Designing a nanobody against a Xenorhabdus agglutinin C-terminal domain-containing protein

Target sequence: MEKTWPDIKFNLLTFRVLDPFYKLVSENKVGEIYKASALEHFKYRKKSFDCDDFCFVYKAQASKEAYINDENFGYAIGIILGFRRKSAHSVNIYIDRDLKVKIIEPQNGNIINAEDWDYTPYYVLM

Starting nanobody, numbered sequentially along the chain: QVQLVESGGGLVQAGGSLRLSCAASGSGLIPLMTGWYRQAPGKQRELVAAINILGKIDYADSVKGRFTLSRDNAKNTVYLQMNSLKPEDTAVYYCNVGSRSGYWGQGTQVTVSS

Computed backbone of the complex, before any changes:
Amino acid sequence: MEKTWPDIKFNLLTFRVLDPFYKLVSENKVGEIYKASALEHFKYRKKSFDCDDFCFVYKAQASKEAYINDENFGYAIGIILGFRRKSAHSVNIYIDRDLKVKIIEPQNGNIINAEDWDYTPYYVLM
Amino acid sequence: QVQLVESGGGLVQAGGSLRLSCAASGSGLIPLMTGWYRQAPGKQRELVAAINILGKIDYADSVKGRFTLSRDNAKNTVYLQMNSLKPEDTAVYYCNVGSRSGYWGQGTQVTVSS
Repeated sequence: MEKTWPDIKFNLLTFRVLDPFYKLVSENKVGEIYKASALEHFKYRKKSFDCDDFCFVYKAQASKEAYINDENFGYAIGIILGFRRKSAHSVNIYIDRDLKVKIIEPQNGNIINAEDWDYTPYYVLM
Repeated sequence: QVQLVESGGGLVQAGGSLRLSCAASGSGLIPLMTGWYRQAPGKQRELVAAINILGKIDYADSVKGRFTLSRDNAKNTVYLQMNSLKPEDTAVYYCNVGSRSGYWGQGTQVTVSS
């Protein structure tokens, strides 16, 4: 019964998993990836470097870190899209070693529990 | 190295029940989506049910109300409870993780006799 976003329907088309297995990540590792991404030095620019671009850079850095660390599988880090009333937002999603679903805002590095995110999610890509 | 281990198949009379399990384990590794598929002789493999790490489940229409998919996080195991079994449920049942690529279990035979 207790599930992240109990009222949101995801299916095989809206929760996309590209690999069979993923390595769970600690909050410390997520922060190390964020630092390595250098995203704290980037500024939001409408259309040319907006919220989805931040997410792509963070996800790409996670992939590079898995390679650098000689991991056999990629990290459980992805992208989540959400909406509220008249706006949309995207952030990074990850699954920690306790199987808790977390969000990192790549624009500033802030981490929250997924259930505290104030957008209604509609798409996940892992 | 991570592998899928299926169990629980067998022979059962119509109206009976079986419980299939699919266990995946590895140090700090998990599947984020696990599905059960089945294939009867001469037919294409079809989705039966799938569950993702968020706990959302999709069922094929032909099994809704009879089959229940669940996950035990402590054991990293997905179960397919099959009730009110019919001869047309006879098939090899496969566990699959992630995509439809080559990450499949070896399959477990379910045979429902009338």

All structures and binding effects described here were computed rather than measured, however plausible they seem.

1. The first trial combined G28T and P31S in the binder's CDR1. Gly28 had made a backbone hydrogen bond with target Leu24, and Pro31 had packed against target Phe21. The pair was computed to be unfavorable, and no reliable binding pose emerged. Glycine and proline both influence backbone shape, so replacing them may have disturbed the loop.

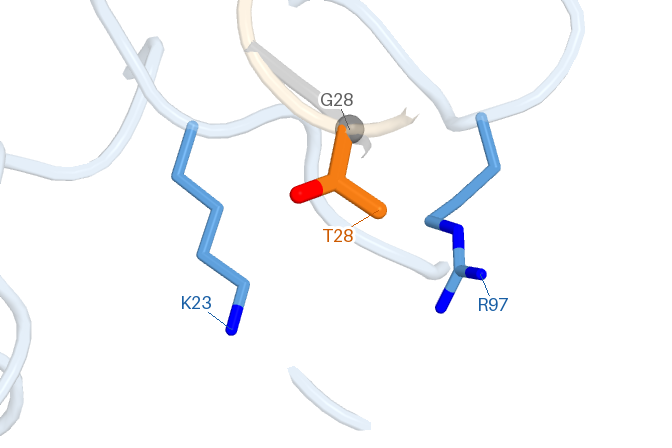
G28T near target Lys23 and Arg97, with the old side chain gray, the new one orange and target residues blue. Only one of the repeated predictions is pictured each time, with dashes for its possible hydrogen bonds; the text goes by what most predictions agree on, which may be fewer bonds.

2. N52L in CDR2 and G98F in CDR3 were applied to the starting design. Asn52 had rested on target Phe15, while Gly98 had only grazed target Val17, Asp19 and Pro20. Together they were predicted to be severely damaging. The binder could not be placed confidently, leaving no contacts to explain the result.

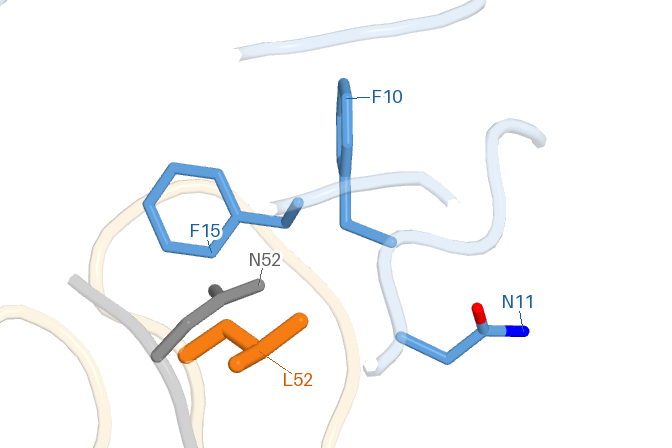
N52L with target Phe10, Asn11 and Phe15.

3. N52G and Y103A removed the Asn52 side chain from target Phe15 and the CDR3 tyrosine ring from target Pro20 and Phe21. This was computed to be unfavorable. Gly52 hardly reached Phe15, and Ala103 made no lasting contact. Lost packing at either site could have been responsible.

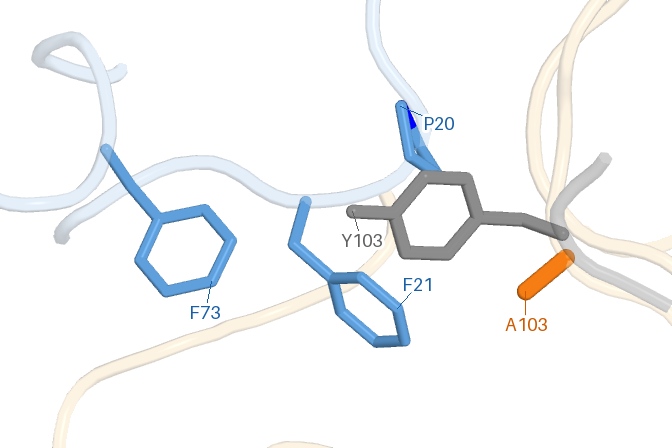
Y103A with target Pro20, Phe21 and Phe73.

4. Y103D alone replaced the same ring, which had lain against target Pro20 and Phe21. The mutation was predicted to be damaging, and the starting design remained the current lead. Like alanine, aspartate failed to hold the target, suggesting that this nonpolar loop surface benefited from a large side chain covering it.

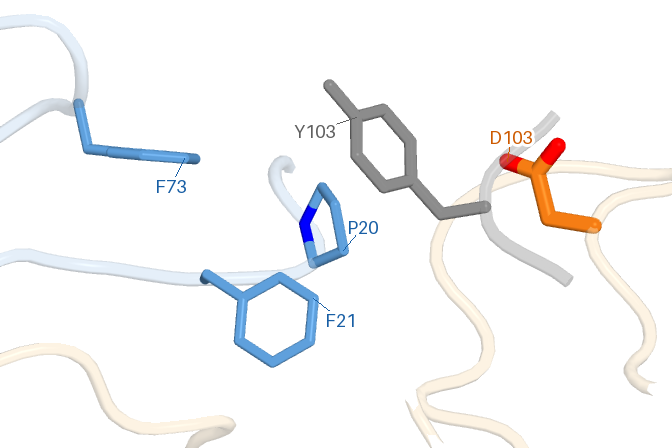
Y103D with target Pro20, Phe21 and Phe73.

5. K56I changed a CDR2 lysine that had hydrogen-bonded to the backbone of target Trp5, Pro6 and Ile8 and packed on target Phe10. It was predicted to be advantageous and became the current lead. Ile56 lay against target Phe10 and Leu13, and binder Leu54 gained a backbone hydrogen bond with target Thr4. Nonpolar packing probably outweighed the lost bonds, since a lysine must shed water to make them.

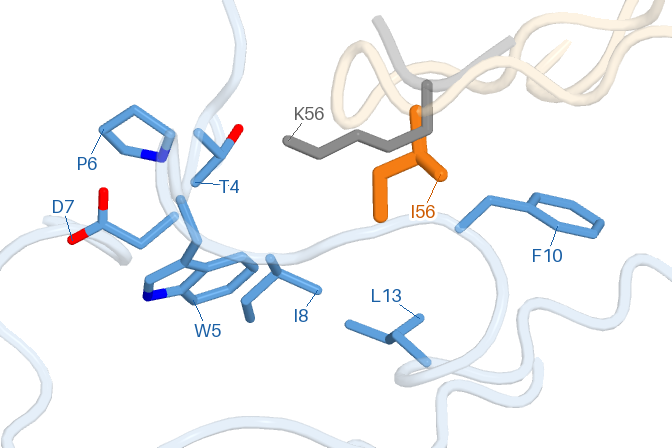
K56I with target Thr4, Trp5, Pro6, Ile8, Phe10 and Leu13.

6. Next came L29V in CDR1 and S101I in CDR3. Leu29 had touched target Lys23 and Phe73, whereas Ser101 had no persistent contact. The pair was computed to be favorable, and both joined the current lead. Val29 kept the leucine's partners and added target Phe21, while Ile101 stayed off the target. A closer fit at position 29 was plausible, although neither mutation was tested alone.

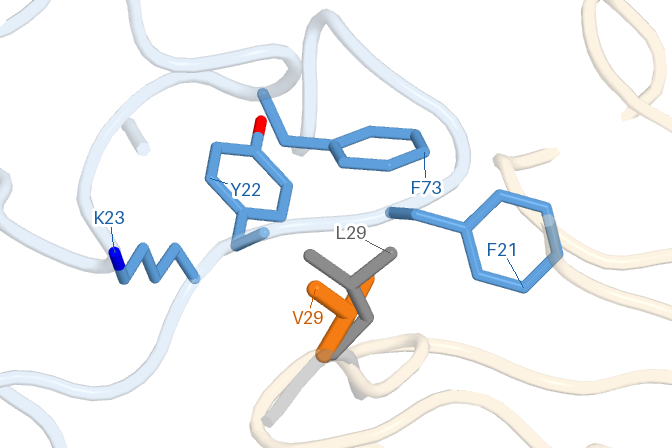
L29V with target Phe21, Tyr22, Lys23 and Phe73.

7. I56K restored lysine where isoleucine had met target Phe10 and Leu13, and G98R enlarged the glycine that skimmed target Val17, Asp19 and Pro20. The combination was computed to be unfavorable. The pose shifted, Arg98 reached target Ile8, and Lys56 touched only Phe10. Binder Leu54 also lost its bond to target Thr4, consistent with undoing the gain of trial 5.

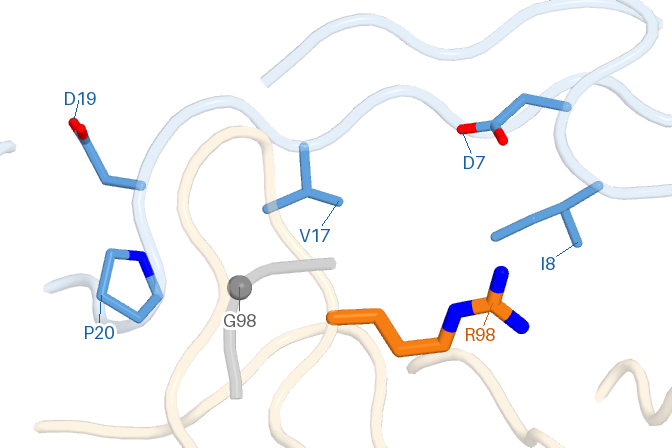
G98R with target Asp7, Ile8, Val17, Asp19 and Pro20.

8. V29T and P31L altered two CDR1 residues that had shared target Phe21, with Val29 also touching target Lys23 and Phe73. The effect was predicted to be strongly damaging. No dependable pose was found. Threonine's hydroxyl may have suited the aromatic surroundings poorly, or the loop may have needed its rigid proline.

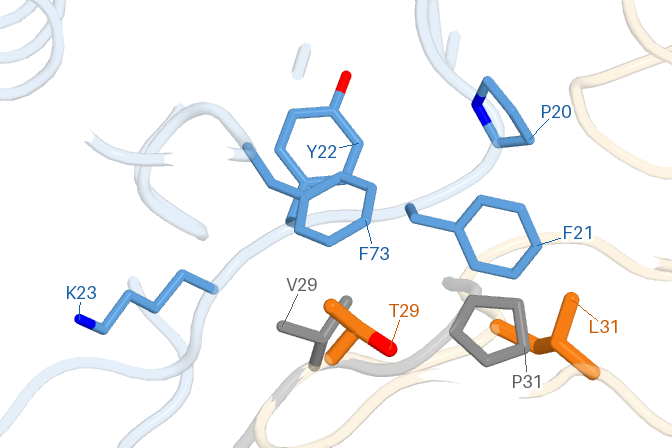
V29T and P31L with target Pro20, Phe21, Tyr22, Lys23 and Phe73.

9. G98R was then tried by itself, at the glycine lying just within reach of target Val17, Asp19 and Pro20. It was predicted to be tolerated, with no clear gain, and was not kept. Arg98 only brushed target Phe10 and Val17, while binder Leu32 and Ser99 replaced Met33 against Val17. This pointed to I56K as the likelier liability in trial 7.

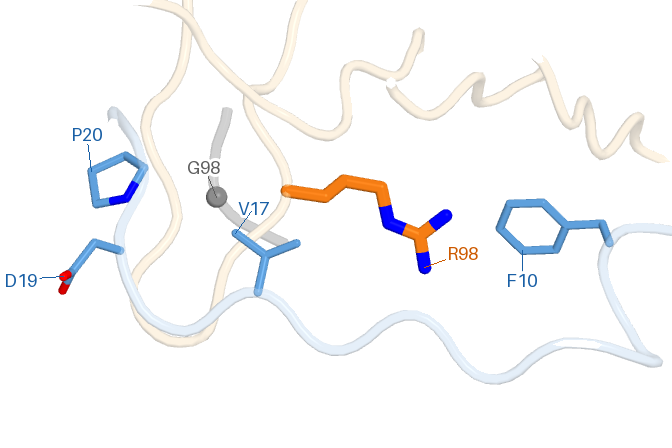
G98R with target Phe10, Val17, Asp19 and Pro20.

10. V29Y was paired with S99T in CDR3. Val29 had contacted target Phe21, Lys23 and Phe73, and Ser99 had grazed target Val17. The pair was computed to be about neutral, leaving the current lead unchanged. Tyr29 packed on target Tyr22, Lys23, Asn72 and Phe73 and hydrogen-bonded to Glu71 and the Asn72 backbone. Thr99 reached target Leu18. These gains may have been offset by losses, as Tyr29 missed Phe21 and binder Val2 and Ile30 left target Phe73 and Leu99, respectively.

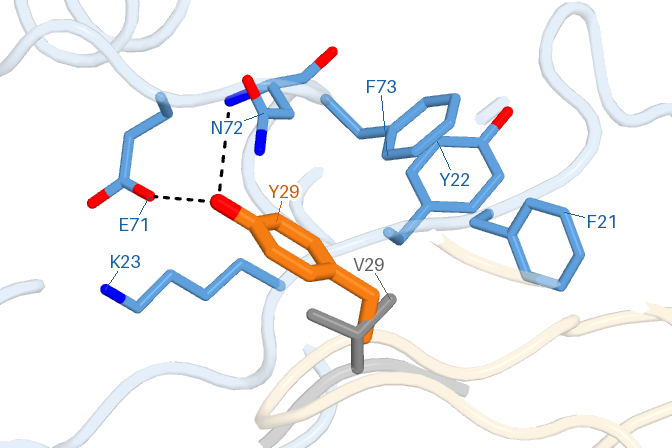
V29Y with target Phe21, Tyr22, Lys23, Glu71, Asn72 and Phe73.

11. G28Y and I30Y put rings into CDR1. Gly28 and Ile30 had made backbone hydrogen bonds with target Leu24 and Tyr22, respectively, and Ile30 had packed on target Leu24 and Leu99. The mutations were predicted to be damaging. Yet those interactions all survived, and Tyr28 added target Arg97. The contacts did not explain the decline, though strain in the loop was possible.

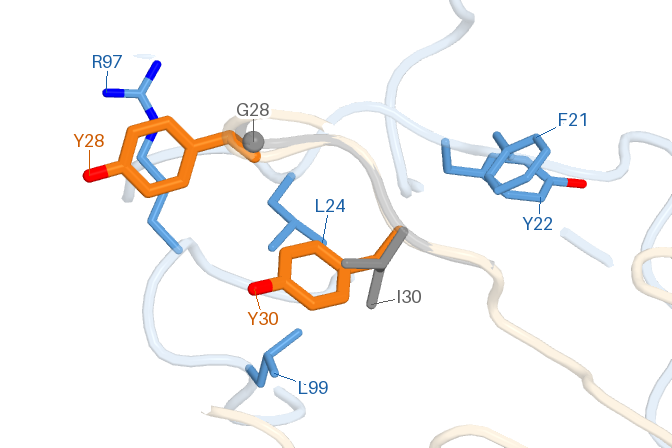
I30Y and G28Y with target Phe21, Tyr22, Leu24, Arg97 and Leu99.

12. P31L returned with I51Y in CDR2. Pro31 had sat against target Phe21, and Ile51 against target Met1. This combination was computed to be highly unfavorable. Both replacements kept those partners, but binder Val97 lost Phe21 and binder Leu54 stopped packing on target Thr4. Every trial replacing Pro31 had fared poorly, hinting that its rigidity mattered, although another mutation always came with it.

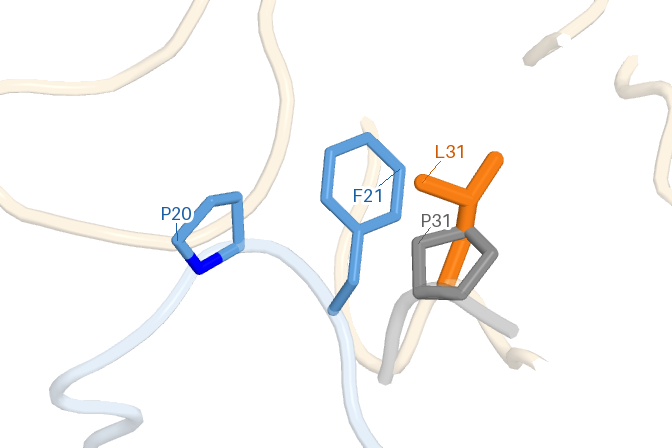
P31L with target Pro20 and Phe21.

13. V29F and I56V replaced the valine against target Phe21, Lys23 and Phe73 and the isoleucine against target Phe10 and Leu13. They were predicted to be damaging. Phe29 retained only Phe73, and the shorter Val56 only Phe10. Packing thinned at both sites, so either could have caused the decline.

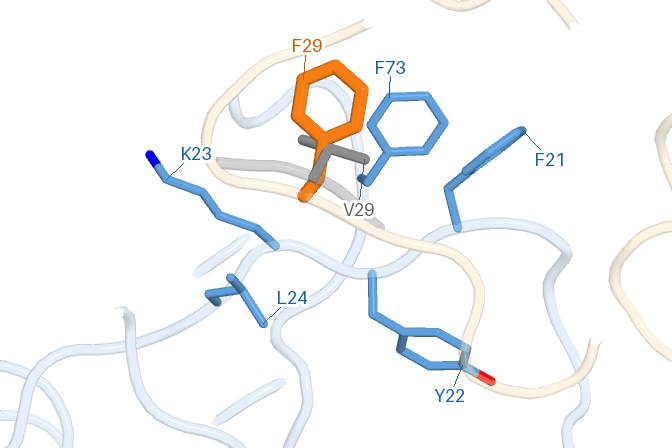
V29F with target Phe21, Tyr22, Lys23, Leu24 and Phe73.

14. G28W accompanied L54N in CDR2. Gly28 had bonded to the backbone of target Leu24. Leu54 had bonded to that of target Thr4 and nestled among target Thr4, Trp5, Leu13, Phe15 and Val101. The pair was computed to be very unfavorable, with no trustworthy pose. A polar amide would be expected to suit that hydrophobic cluster poorly, but tryptophan could also have distorted CDR1.

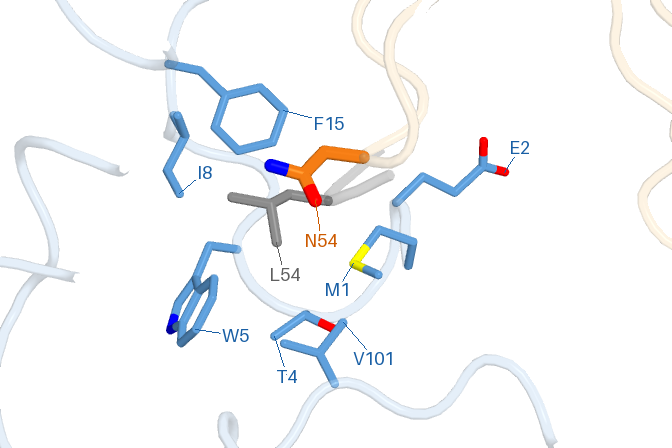
L54N with target Met1, Glu2, Thr4, Trp5, Ile8, Phe15 and Val101.

15. M33D in CDR1 was combined with G98R. Met33 had packed on target Phe15 and Val17, and Gly98 had lightly touched target Val17, Asp19 and Pro20. The pair was predicted to be advantageous and entered the current lead. Asp33 and Arg98 scarcely met the target, but binder Leu32 and Ser99 gained Val17, and Ser99 also gained Asp19. Binder Ile56 lost target Leu13. Since G98R alone had been neutral, M33D apparently contributed, by itself or with the arginine. Attraction between the new charges might have organized the loops, but the contacts did not establish this.

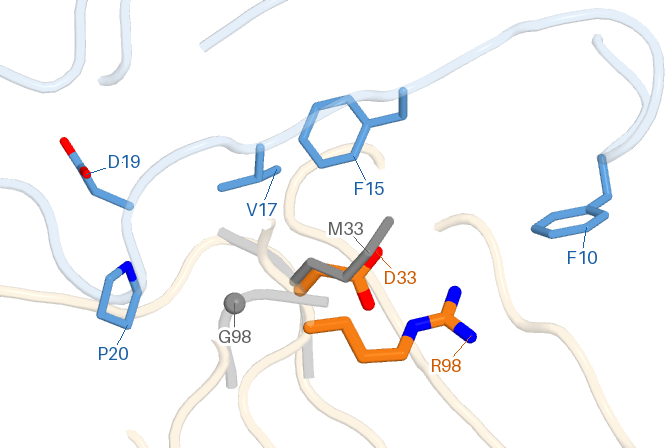
M33D and G98R with target Phe10, Phe15, Val17, Asp19 and Pro20.

16. I30F changed the CDR1 residue that had bonded to the backbone of target Tyr22 and packed on target Leu24 and Leu99. It was computed to be unfavorable and was dropped. Phe30 preserved those interactions, but binder Val29 lost target Lys23. As may have happened with tyrosine in trial 11, the ring perhaps fitted less comfortably than isoleucine.

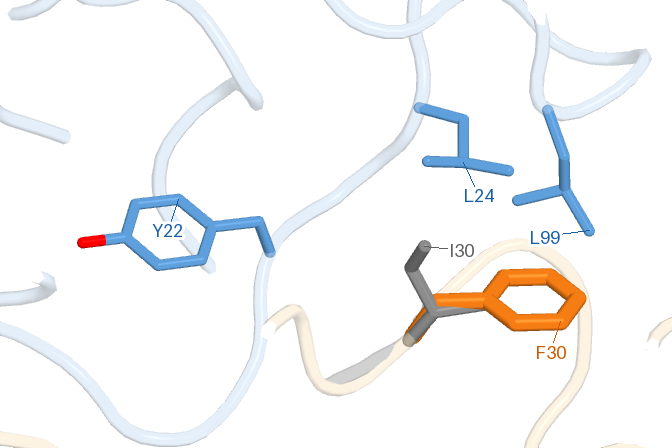
I30F with target Tyr22, Leu24 and Leu99.

The best design was the lead from trial 15, carrying L29V, M33D, K56I, G98R and S101I. Its interface was modelled confidently, and it was predicted to be far more favorable than the start.

Final nanobody: QVQLVESGGGLVQAGGSLRLSCAASGSGVIPLDTGWYRQAPGKQRELVAAINILGIIDYADSVKGRFTLSRDNAKNTVYLQMNSLKPEDTAVYYCNVRSRIGYWGQGTQVTVSS

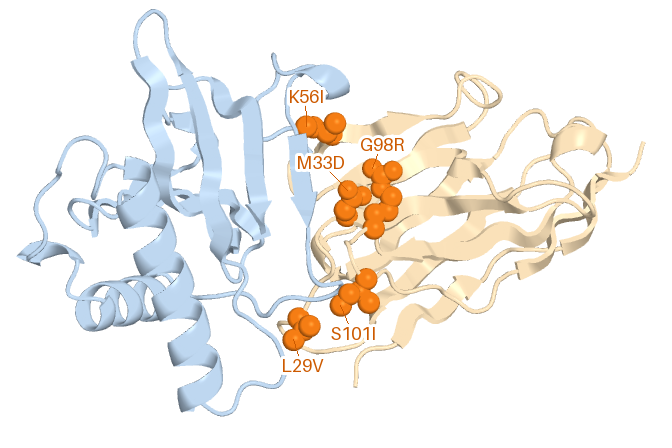
The final complex, with the target pale blue, the binder pale orange and side chains that differ from the start as orange spheres.

The predictions favored a binder that covered two largely hydrophobic regions. Around target Phe21, CDR1 made backbone hydrogen bonds from Gly28 and Ile30 to target Leu24 and Tyr22. The preferred side chains were compact and nonpolar at binder positions 29 and 30, with proline at 31 and a tyrosine ring at 103, supported by binder Val2, Leu4 and Val97. Around target Trp5, Phe10 and Phe15, the best design used aliphatic Ile53, Leu54 and Ile56 alongside Asn52, while binder Leu32 covered target Phe15, Val17, Tyr22 and Met126. Charge was favored as the Asp33 and Arg98 pair, which stayed mostly off the target.

Single mutations argued against lysine at binder position 56, phenylalanine at 30 and aspartate at 103. Paired mutations gave less certain warnings against replacing binder Gly28, Pro31, Asn52 or Leu54. Overall, the predictions favored preserving the shape of CDR1 and fitting nonpolar side chains closely, rather than simply adding bulk or side-chain hydrogen bonds.